# Reshaping a nanobody against a DUF5615 protein

The target is a DUF5615 domain-containing protein from Gammaproteobacteria.

Target sequence: MLLIDENLSYKLAARLNNDFQDTVAVARLPSLGEGAPDTAVWEYAKEHGLTLLTKDKDFVDYWKRFGPPPKVIRLEIGNSRLQASEALVRNNKNLIFQFINTPQQGLLFLNGG

Starting nanobody, numbered sequentially along its chain: QVQLVESGGGVVQPGRSLRLSCAASGSTSGIAIMGWYRQAPGKQRELVASIWTTSGRTNYADSVKGRFTISRDNSKNTMYLQMNSLKPEDTAVYYCYAENASGTGKGREDYYKYWGQGTQVTVSS

Backbone model:
Amino acid sequence: MLLIDENLSYKLAARLNNDFQDTVAVARLPSLGEGAPDTAVWEYAKEHGLTLLTKDKDFVDYWKRFGPPPKVIRLEIGNSRLQASEALVRNNKNLIFQFINTPQQGLLFLNGG
Amino acid sequence: QVQLVESGGGVVQPGRSLRLSCAASGSTSGIAIMGWYRQAPGKQRELVASIWTTSGRTNYADSVKGRFTISRDNSKNTMYLQMNSLKPEDTAVYYCYAENASGTGKGREDYYKYWGQGTQVTVSS
């Protein structure tokens, strides 16, 4: 369901999987791995029906240039620890599911208030 | 390790159907995604379809949407590709693949990413 970008902890994949099935980390996928180019990450997410989860604006720029798919969720949380990232995603579970399942939506921003 | 064995390829006329099978054996519990790639002569290998093992969610290349259906029998560790309305441009060697999502990606790709030997599909009038 989610593809965890390298600017987030790869440990998020295991922690989120109970709520978001098929969640995987770029850093732990044999097809990608650490240091994978943004173009490869974008195409992998597109081809396999994943929503990108990232803290960086680079994939927002990709969304502006190329459009969905893939969908992009950007976390606006600065240099927050793993637990804060996990809580932000989990606390917005219903919003994220509605976003993923709405065909006309391609970009979602989440902040920790 | 994981071993993947494809079957079901052949020569058919345009508009006909084929069903490919991929049997997985070995240490299969860690596989996150399975799928089919194809490679036509003189072209690069391309994704055809994939399926996520936990949810059963499927994904297709635009060129095969509406014609091909990927499915999986979890109890038999077997994946299928039903190919309907076949066209000459579907002619290729079809490879099944599987990925274990717990790999590091650093020099261990062949330990966590698996390929079958391939099965030839030829669509010719």
């Amino acid at each position: 369901m989610l593809l965890i970008d390298e600017n987030l902890s790869y440990k998020l994949a295991a922690r989120l999987n109970n709520d978001f099935q098929d969640t995987v980390a770029v850093a732990r996928l044999p097809s990608l791995g650490e240091g994978a180019p943004d173009t490869a990450v974008w195409e992998y997410a597109k081809e396999h029906g994943l929503t990108l989860l990232t803290k960086d604006k680079d994939f927002v720029d990709y969304w502006k240039r190329f459009g969905p798919p893939p969908k992009v969720i950007r976390l606006e949380i600065g240099n927050s620890r793993l637990q804060a990232s996990e809580a932000l995603v989990r606390n917005n579970k219903n919003l994220i599911f509605q976003f993923i399942n709405t065909p006309q939506q391609g970009l979602l921003f989440l902040n920790g208030g | 390790q994981v071993q993947l064995v494809e079957s079901g390829g052949g020569v058919v006329q345009p508009g006909r159907s084929l069903r490919l099978s991929c049997a997985a054996s070995g240490s299969t519990s860690g596989i996150a995604i399975m799928g089919w790639y194809r490679q036509a002569p003189g072209k690069q290998r391309e994704l055809v379809a994939s399926i996520w093992t936990t949810s059963g969610r499927t994904n297709y290349a635009d060129s095969v949407k509406g014609r091909f259906t990927i499915s999986r029998d979890n109890s038999k560790n077997t994946m299928y590709l039903q190919m309907n309305s076949l066209k000459p441009e579907d002619t290729a060697v079809y490879y099944c693949y599987a990925e274990n999502a717990s790999g590091t990606g650093k020099g261990r790709e062949d330990y966590y990413k698996y390929w079958g030997q391939g099965t030839q599909v030829t669509v010719s009038s």

All structures and changes in binding described here are predicted, not measured.

## Trial 1

What does Ser55Val + Asn59His + Asn100Thr + Ser102Arg do to the starting nanobody? In CDR2, Ser55 hydrogen-bonds to the target's Asp22, and Asn59 to its His48 and Gly49 backbone; the CDR3 pair only grazes the target.

The variant is predicted to bind far more weakly and is dropped. Arg102 gains a salt bridge to Asp22, but the binder's Ser50 and Trp52 let go of His48, probably the greater loss.

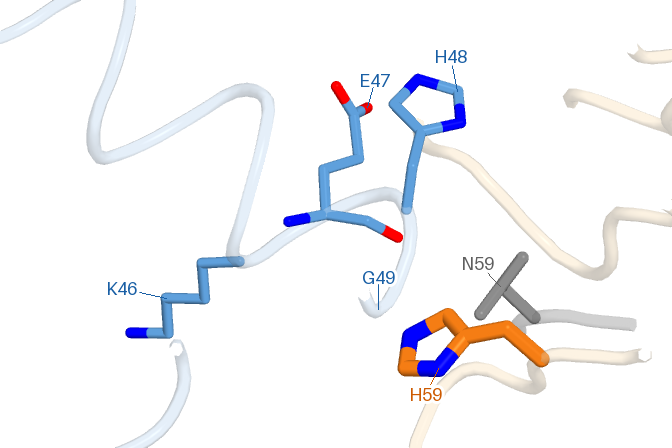
Asn59His near target Lys46 to Gly49, with the old side chain gray, the new orange and the target blue. The close-ups each come from a single predicted structure, whose polar contacts are dashed; some don't hold up in repeat predictions, and the text doesn't count them.

## Trial 2

Ile33 in CDR1 rests against the target's His48. Will Ile33Leu matter?

The calculation sees essentially no difference, so isoleucine stays. Leucine makes the same contact, suggesting that either hydrophobic shape fits.

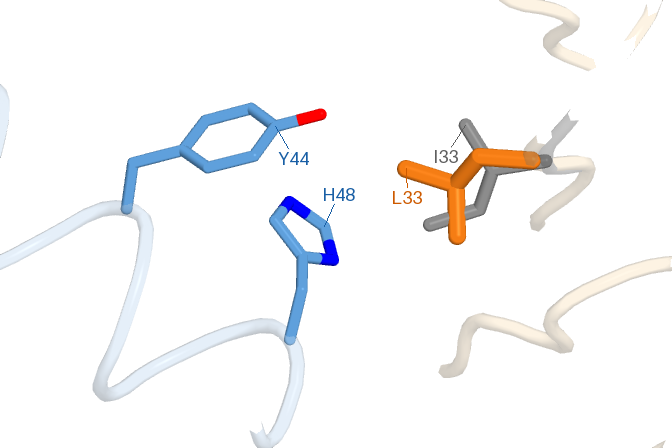
Ile33Leu beside target Tyr44 and His48.

## Trial 3

How does Thr54Leu + Glu99Met + Asn100Leu + Gly103Tyr fare? Thr54 touches the target's Gln21, Glu99 hydrogen-bonds to its Ser31 and Tyr44, Asn100 brushes Pro30, and Gly103 pairs backbones with Arg28.

This set is strongly disfavored by the calculation and discarded. No reliable placement emerges. Methionine cannot replace glutamate's hydrogen bonds, one plausible cause among several.

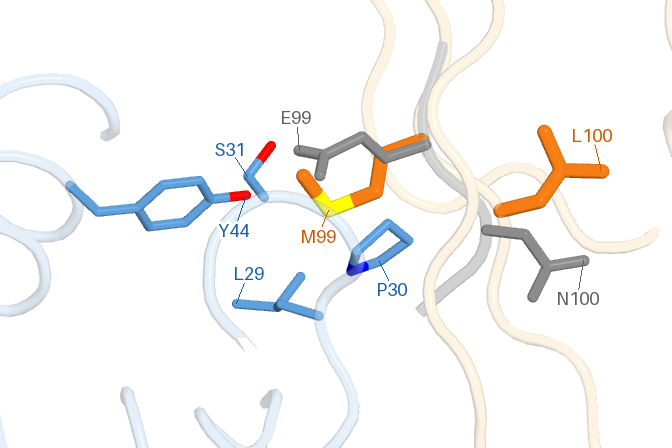
Glu99Met and Asn100Leu, overlaid on the earlier pose, near target Pro30, Ser31 and Tyr44.

## Trial 4

Ser50, Ser55, Arg57 and Gly103 make polar contacts with the target's His48, Asp22, Gly49 and Arg28, including a salt bridge from Arg57 to Asp22. What follows from Ser50Gly + Ser55Asn + Arg57Gln + Gly103Val?

Predicted binding is much weaker, and the baseline stands. The binding geometry becomes uncertain, perhaps because several polar links change at once.

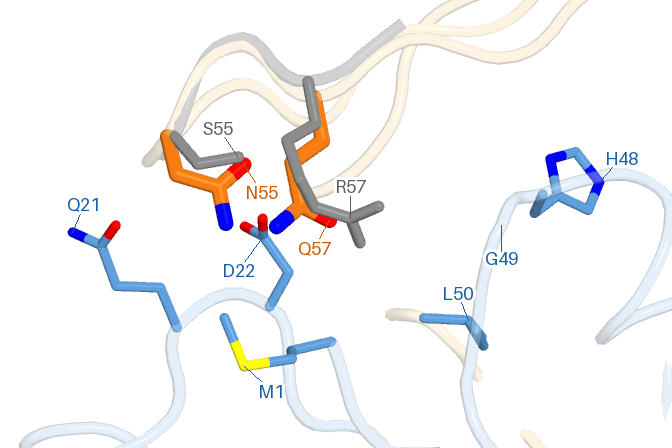
Arg57Gln and Ser55Asn, overlaid on the earlier pose, near target Gln21, Asp22 and Gly49.

## Trial 5

What about Arg57Met + Asn59Asp + Glu99Asp + Ser102Lys? Arg57 and Asn59 bond to the target's Gly49 backbone, Glu99 to Ser31 and Tyr44, while Ser102 skims Arg28.

The calculation heavily disfavors the combination, which is set aside. The model cannot settle on an arrangement. Aspartate may be too short for Glu99's job, though nothing isolates that substitution.

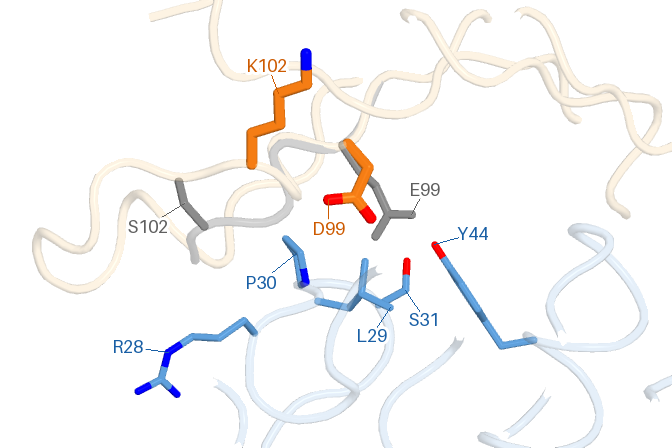
Glu99Asp and Ser102Lys, overlaid on the earlier pose, near target Arg28, Ser31 and Tyr44.

## Trial 6

Thr54 leans on the target's Gln21, and Asn100 lies loosely by Arg28 and Pro30. Does Thr54Lys + Asn100Phe shift anything?

Predicted binding hardly moves, and neither substitution is kept. Both new side chains only graze the target, so their bulk apparently adds little.

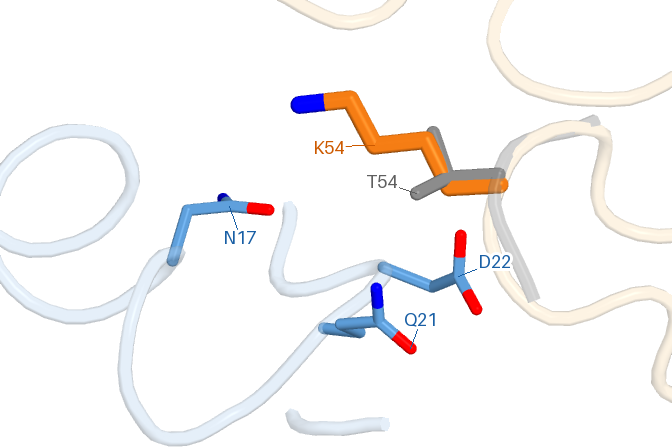
Thr54Lys near target Asn17, Gln21 and Asp22.

## Trial 7

What happens with Thr53Arg + Tyr112Gly? Thr53 in CDR2 has no lasting contact, whereas Tyr112 in CDR3 lies against the target's Pro30.

The pair is predicted to bind more tightly and becomes the baseline. The new residues scarcely reach the target, but Thr54 now hydrogen-bonds to its Asp22 and Lys113 rests against its Ser31, while Ala101 leaves Val24. The benefit may come from the loops resettling; neither substitution can be credited alone.

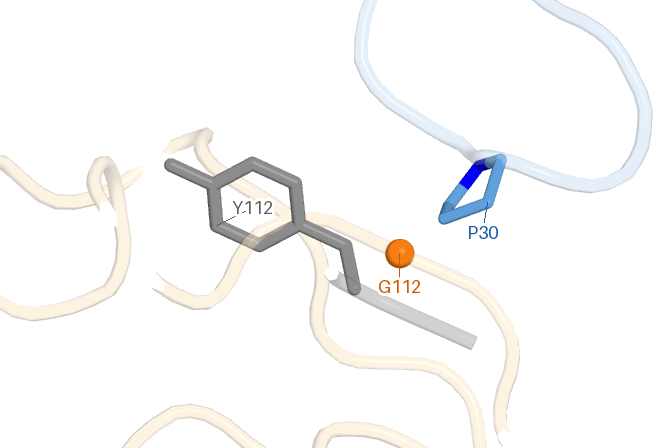
Tyr112Gly beside target Pro30.

## Trial 8

Ser55 now hydrogen-bonds to the target's Asp22 through both backbone and side chain. What does Ser55Tyr make of that?

The variant is sharply disfavored by the calculation, so serine remains. Tyrosine touches Gln21 and Asp22 but keeps only the backbone bond, and the binder's Ser50 and Trp52 lose His48. The large ring probably pushes CDR2 out of position.

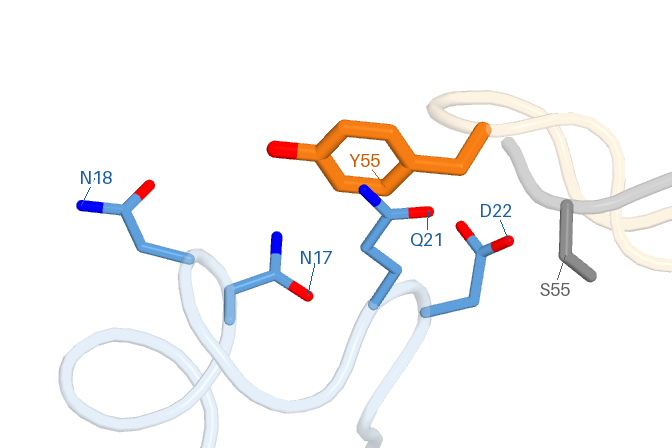
Ser55Tyr near target Asn17, Asn18, Gln21 and Asp22.

## Trial 9

In CDR2, Ser50 hydrogen-bonds to the target's His48 and Gly56 just reaches Asp22. Where does Ser50Asn + Gly56Ser lead?

To weaker predicted binding, so the baseline is unchanged. Asn50 lacks serine's bond, and the binder's Leu47 and Trp52 no longer press against His48, although Tyr97 gains a bond to it. This snug site may suit the shorter serine.

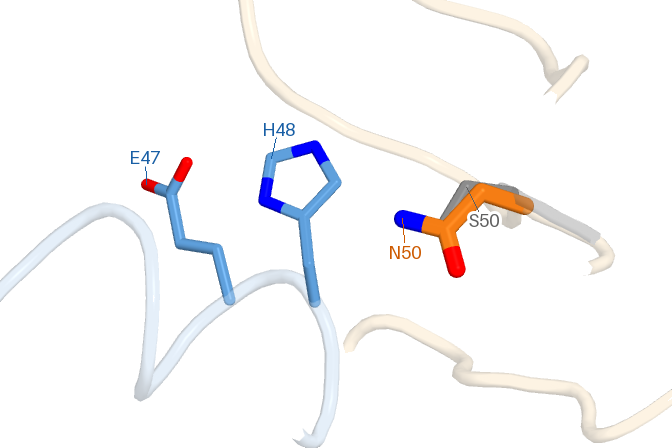
Ser50Asn beside target Glu47 and His48.

## Trial 10

Tyr97, at the base of CDR3, only brushes the target's His48. Can Tyr97Leu make a difference?

It is favored by the calculation and joins the baseline. Leucine has no steady contact with the target, so the contacts leave this gain unexplained.

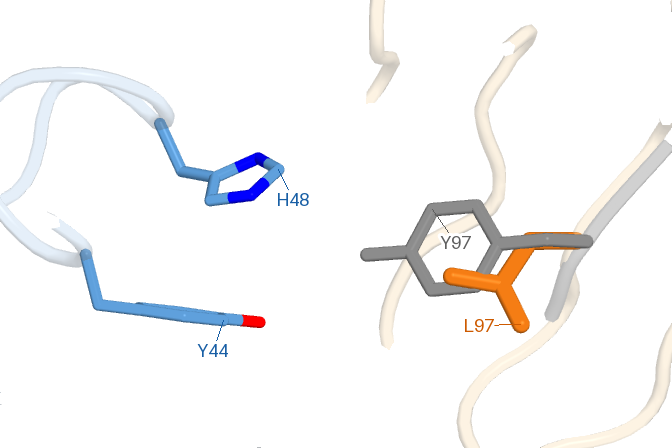
Tyr97Leu near target Tyr44 and His48.

## Trial 11

How will Thr54Lys + Asn59Ser + Thr104Phe + Lys113Phe compare? Thr54 bonds to the target's Asp22 and Asn59 to its His48 and Gly49 backbone; Thr104 grazes Ala14, and Lys113 covers Pro30 and Ser31.

The variant is predicted to bind much more weakly and goes no further. Both phenylalanines find target surface, but positions 54 and 59 lose their hydrogen bonds. Lys54 may cost more than in trial 6, now that it displaces bonds to Asp22.

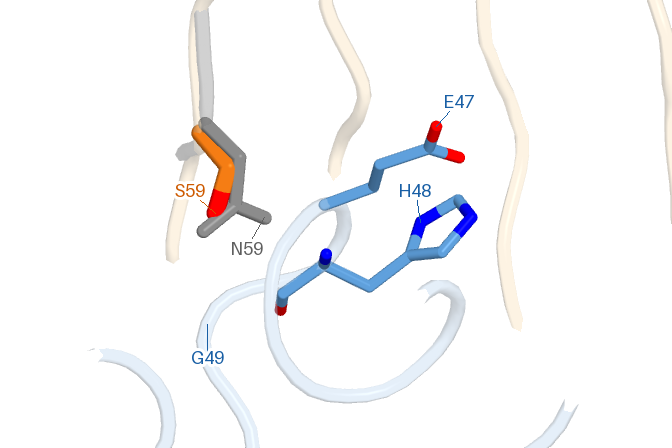
Asn59Ser beside target Glu47, His48 and Gly49.

## Trial 12

What does Thr54Asn do, given that threonine touches the target's Gln21 and hydrogen-bonds to Asp22?

The calculation is indifferent, and threonine stays. Asparagine preserves the backbone and side-chain bonds to Asp22, which likely makes the two small polar residues interchangeable.

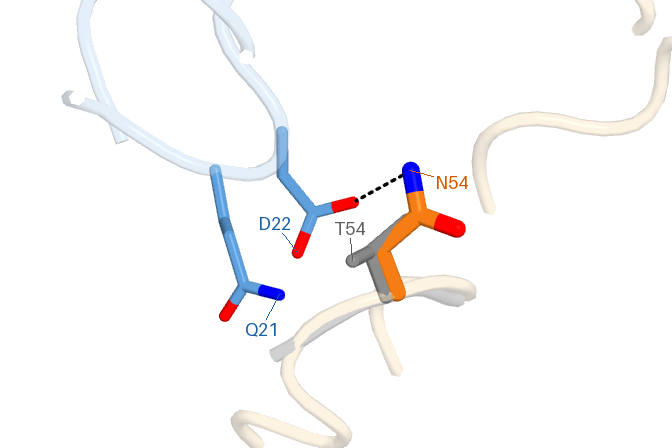
Thr54Asn beside target Gln21 and Asp22.

## Trial 13

And Thr54Asn + Thr104Trp + Tyr111Phe + Gly112Ala? Thr54 holds the target's Asp22, Tyr111 spreads across Arg28, Leu29 and Pro30, and Thr104 and Gly112 are marginal.

This group is disfavored by the calculation and left behind. Phe111 retains only Arg28, Asn54 loses its side-chain bond, and the binder's Glu99 and Lys113 each shed a contact. Since Thr54Asn alone was neutral, the CDR3 substitutions are the likelier cause.

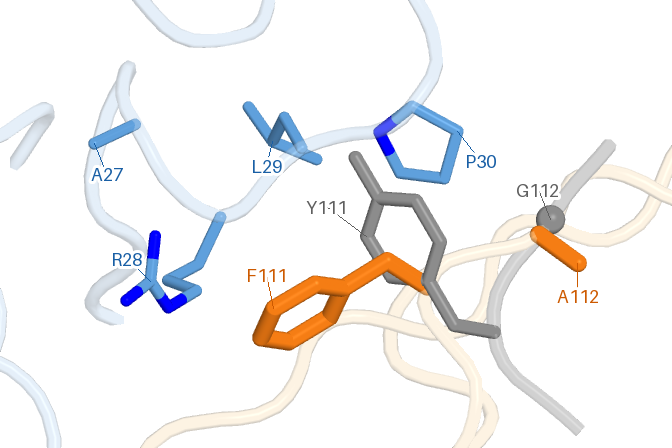
Tyr111Phe and Gly112Ala near target Ala27 to Pro30.

## Trial 14

By now Arg57 only skims the target's Met1 and Ile100, while Tyr111 covers Arg28 to Pro30. What comes of Arg57Lys + Tyr111Val?

The pair is predicted to bind more weakly and is not adopted. Lys57 and Trp52 gain contact with Met1, but Val111 loses hold of the target, presumably lacking the ring's reach.

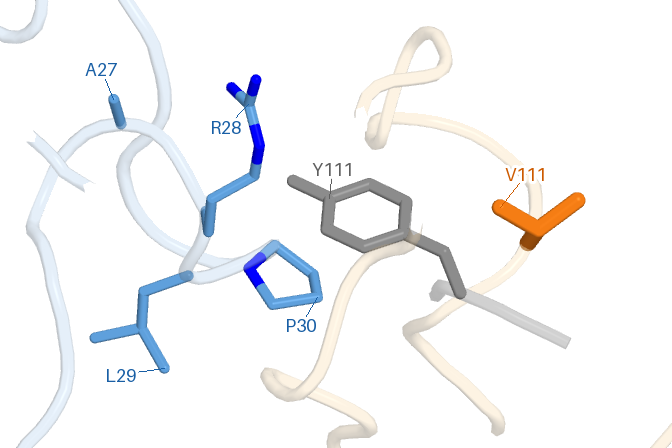
Tyr111Val near target Ala27 to Pro30.

## Trial 15

Starting from those same contacts, how does Arg57Tyr + Tyr111Asn behave?

Predicted binding weakens greatly, leaving the baseline in place. Tyr57 meets the target's Met1, but Asn111 merely brushes Pro30. Again, contact with Met1 seems not to repay the loss of Tyr111's broad surface.

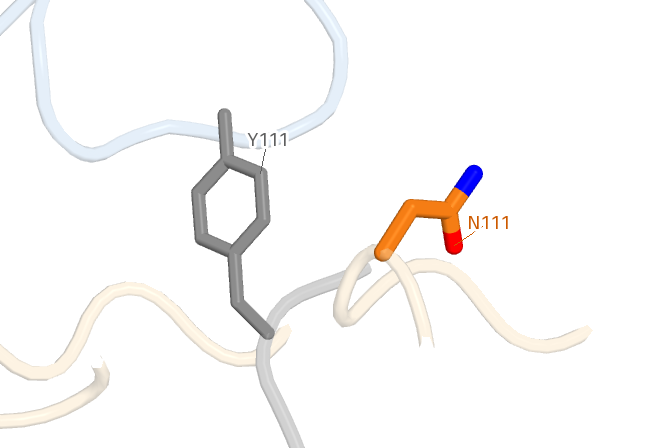
Tyr111Asn, with the old binder overlaid on the new pose and no target residue close enough to draw.

## Trial 16

Thr54 bonds to the target's Asp22 and Asn59 to its His48 and Gly49 backbone; Arg57 grazes Met1, and Ala101 grazes Arg28 to Pro30. What is the effect of Thr54Asn + Arg57Ile + Asn59Gly + Ala101Leu?

The calculation favors this set, making it the baseline. Ile57 nestles against Met1 and Gly49, and Leu101 against Val24, Leu29 and Pro30. Asn54 keeps the Asp22 bonds, and Tyr111 gains one to Arg28's backbone. The added hydrophobic contact plausibly outweighs Asn59's lost bonds, though individual shares are unknown.

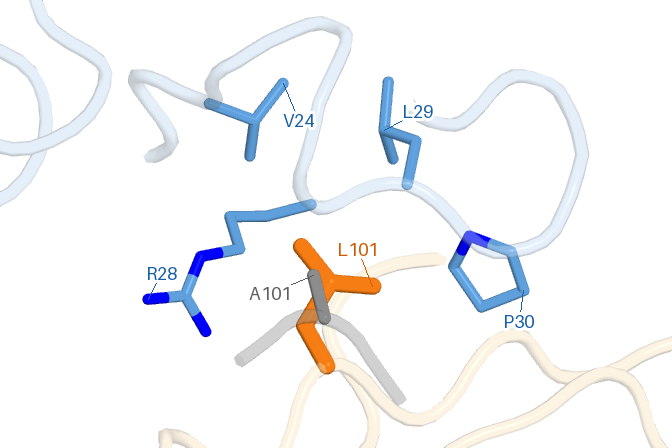
Ala101Leu among target Val24, Arg28, Leu29 and Pro30.

## Trial 17

Ser55 sits against the target's Gln21 and Asp22, hydrogen-bonding to the latter. How does Ser55His do?

It is predicted to bind far more weakly, so serine is retained. Histidine contacts Met1 instead and keeps only the backbone bond to Asp22. As with tyrosine, a ring seems a poor substitute for a compact hydroxyl.

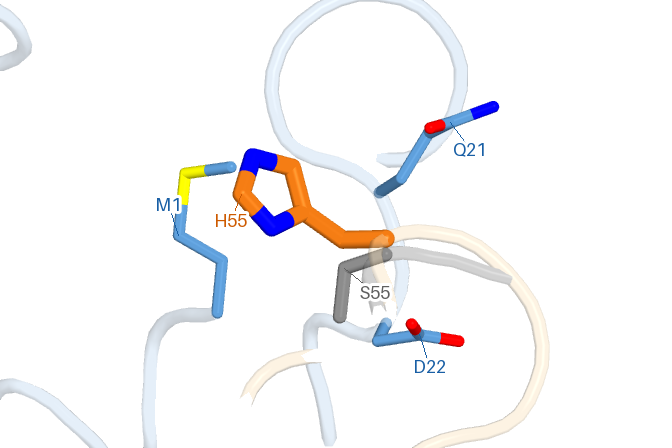
Ser55His near target Met1, Gln21 and Asp22.

## Trial 18

What does Ile33Val + Asn54Tyr + Ser55Ala + Gly112Glu bring? Ile33 touches the target's His48, Asn54 and Ser55 bond to Asp22, and Gly112 skims Pro30.

The combination is strongly disfavored by the calculation and rejected. No dependable complex is modelled; removing both side chains that bond to Asp22 is a reasonable suspect.

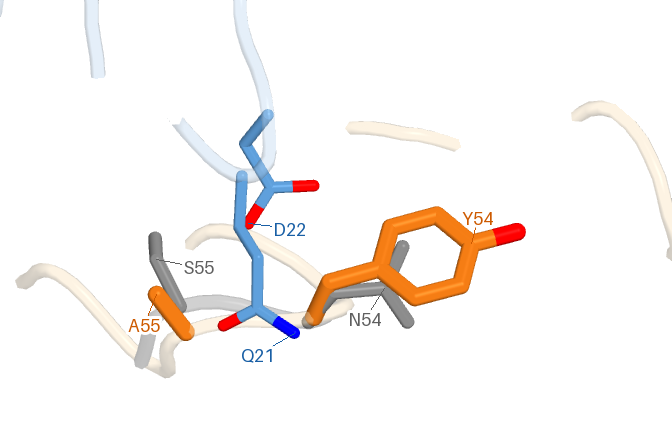
Asn54Tyr and Ser55Ala, overlaid on the earlier pose, beside target Gln21 and Asp22.

## What does this target want?

The best design, from trial 16, carries Thr53Arg + Thr54Asn + Arg57Ile + Asn59Gly + Tyr97Leu + Ala101Leu + Tyr112Gly. It is predicted to bind far more tightly than the start, with a confidently modelled interface.

Its sequence: QVQLVESGGGVVQPGRSLRLSCAASGSTSGIAIMGWYRQAPGKQRELVASIWRNSGITGYADSVKGRFTISRDNSKNTMYLQMNSLKPEDTAVYYCLAENLSGTGKGREDYGKYWGQGTQVTVSS

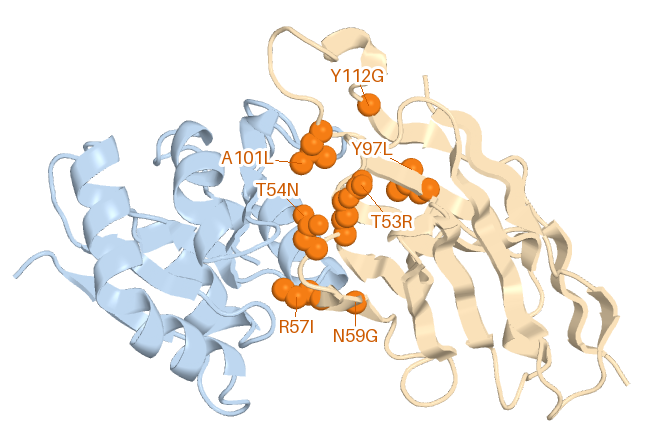
The final complex, target pale blue and binder pale orange, with side chains that differ from the start as orange spheres.

The predictions favor small hydrogen-bonding residues facing the target's Asp22: serine at binder position 55, and threonine or asparagine at 54. Around the target's His48, they favor keeping Ser50, Trp52 and framework Leu47, with isoleucine or leucine at 33. Glu99 supplies bonds to the target's Ser31 and Tyr44, with Lys113 alongside, though neither was changed alone.

Hydrophobic side chains appear to suit position 57, against the target's Met1, and position 101, against Val24, Leu29 and Pro30. Tyrosine at 111 covers the target's Arg28 and Pro30, and every variant replacing it was disfavored. Leu97 is favored for reasons the contacts do not reveal.

The predictions argue against rings at 55, shrinking Tyr111, and substitutions that loosen CDR2's hold on His48, even when they bring new contacts elsewhere.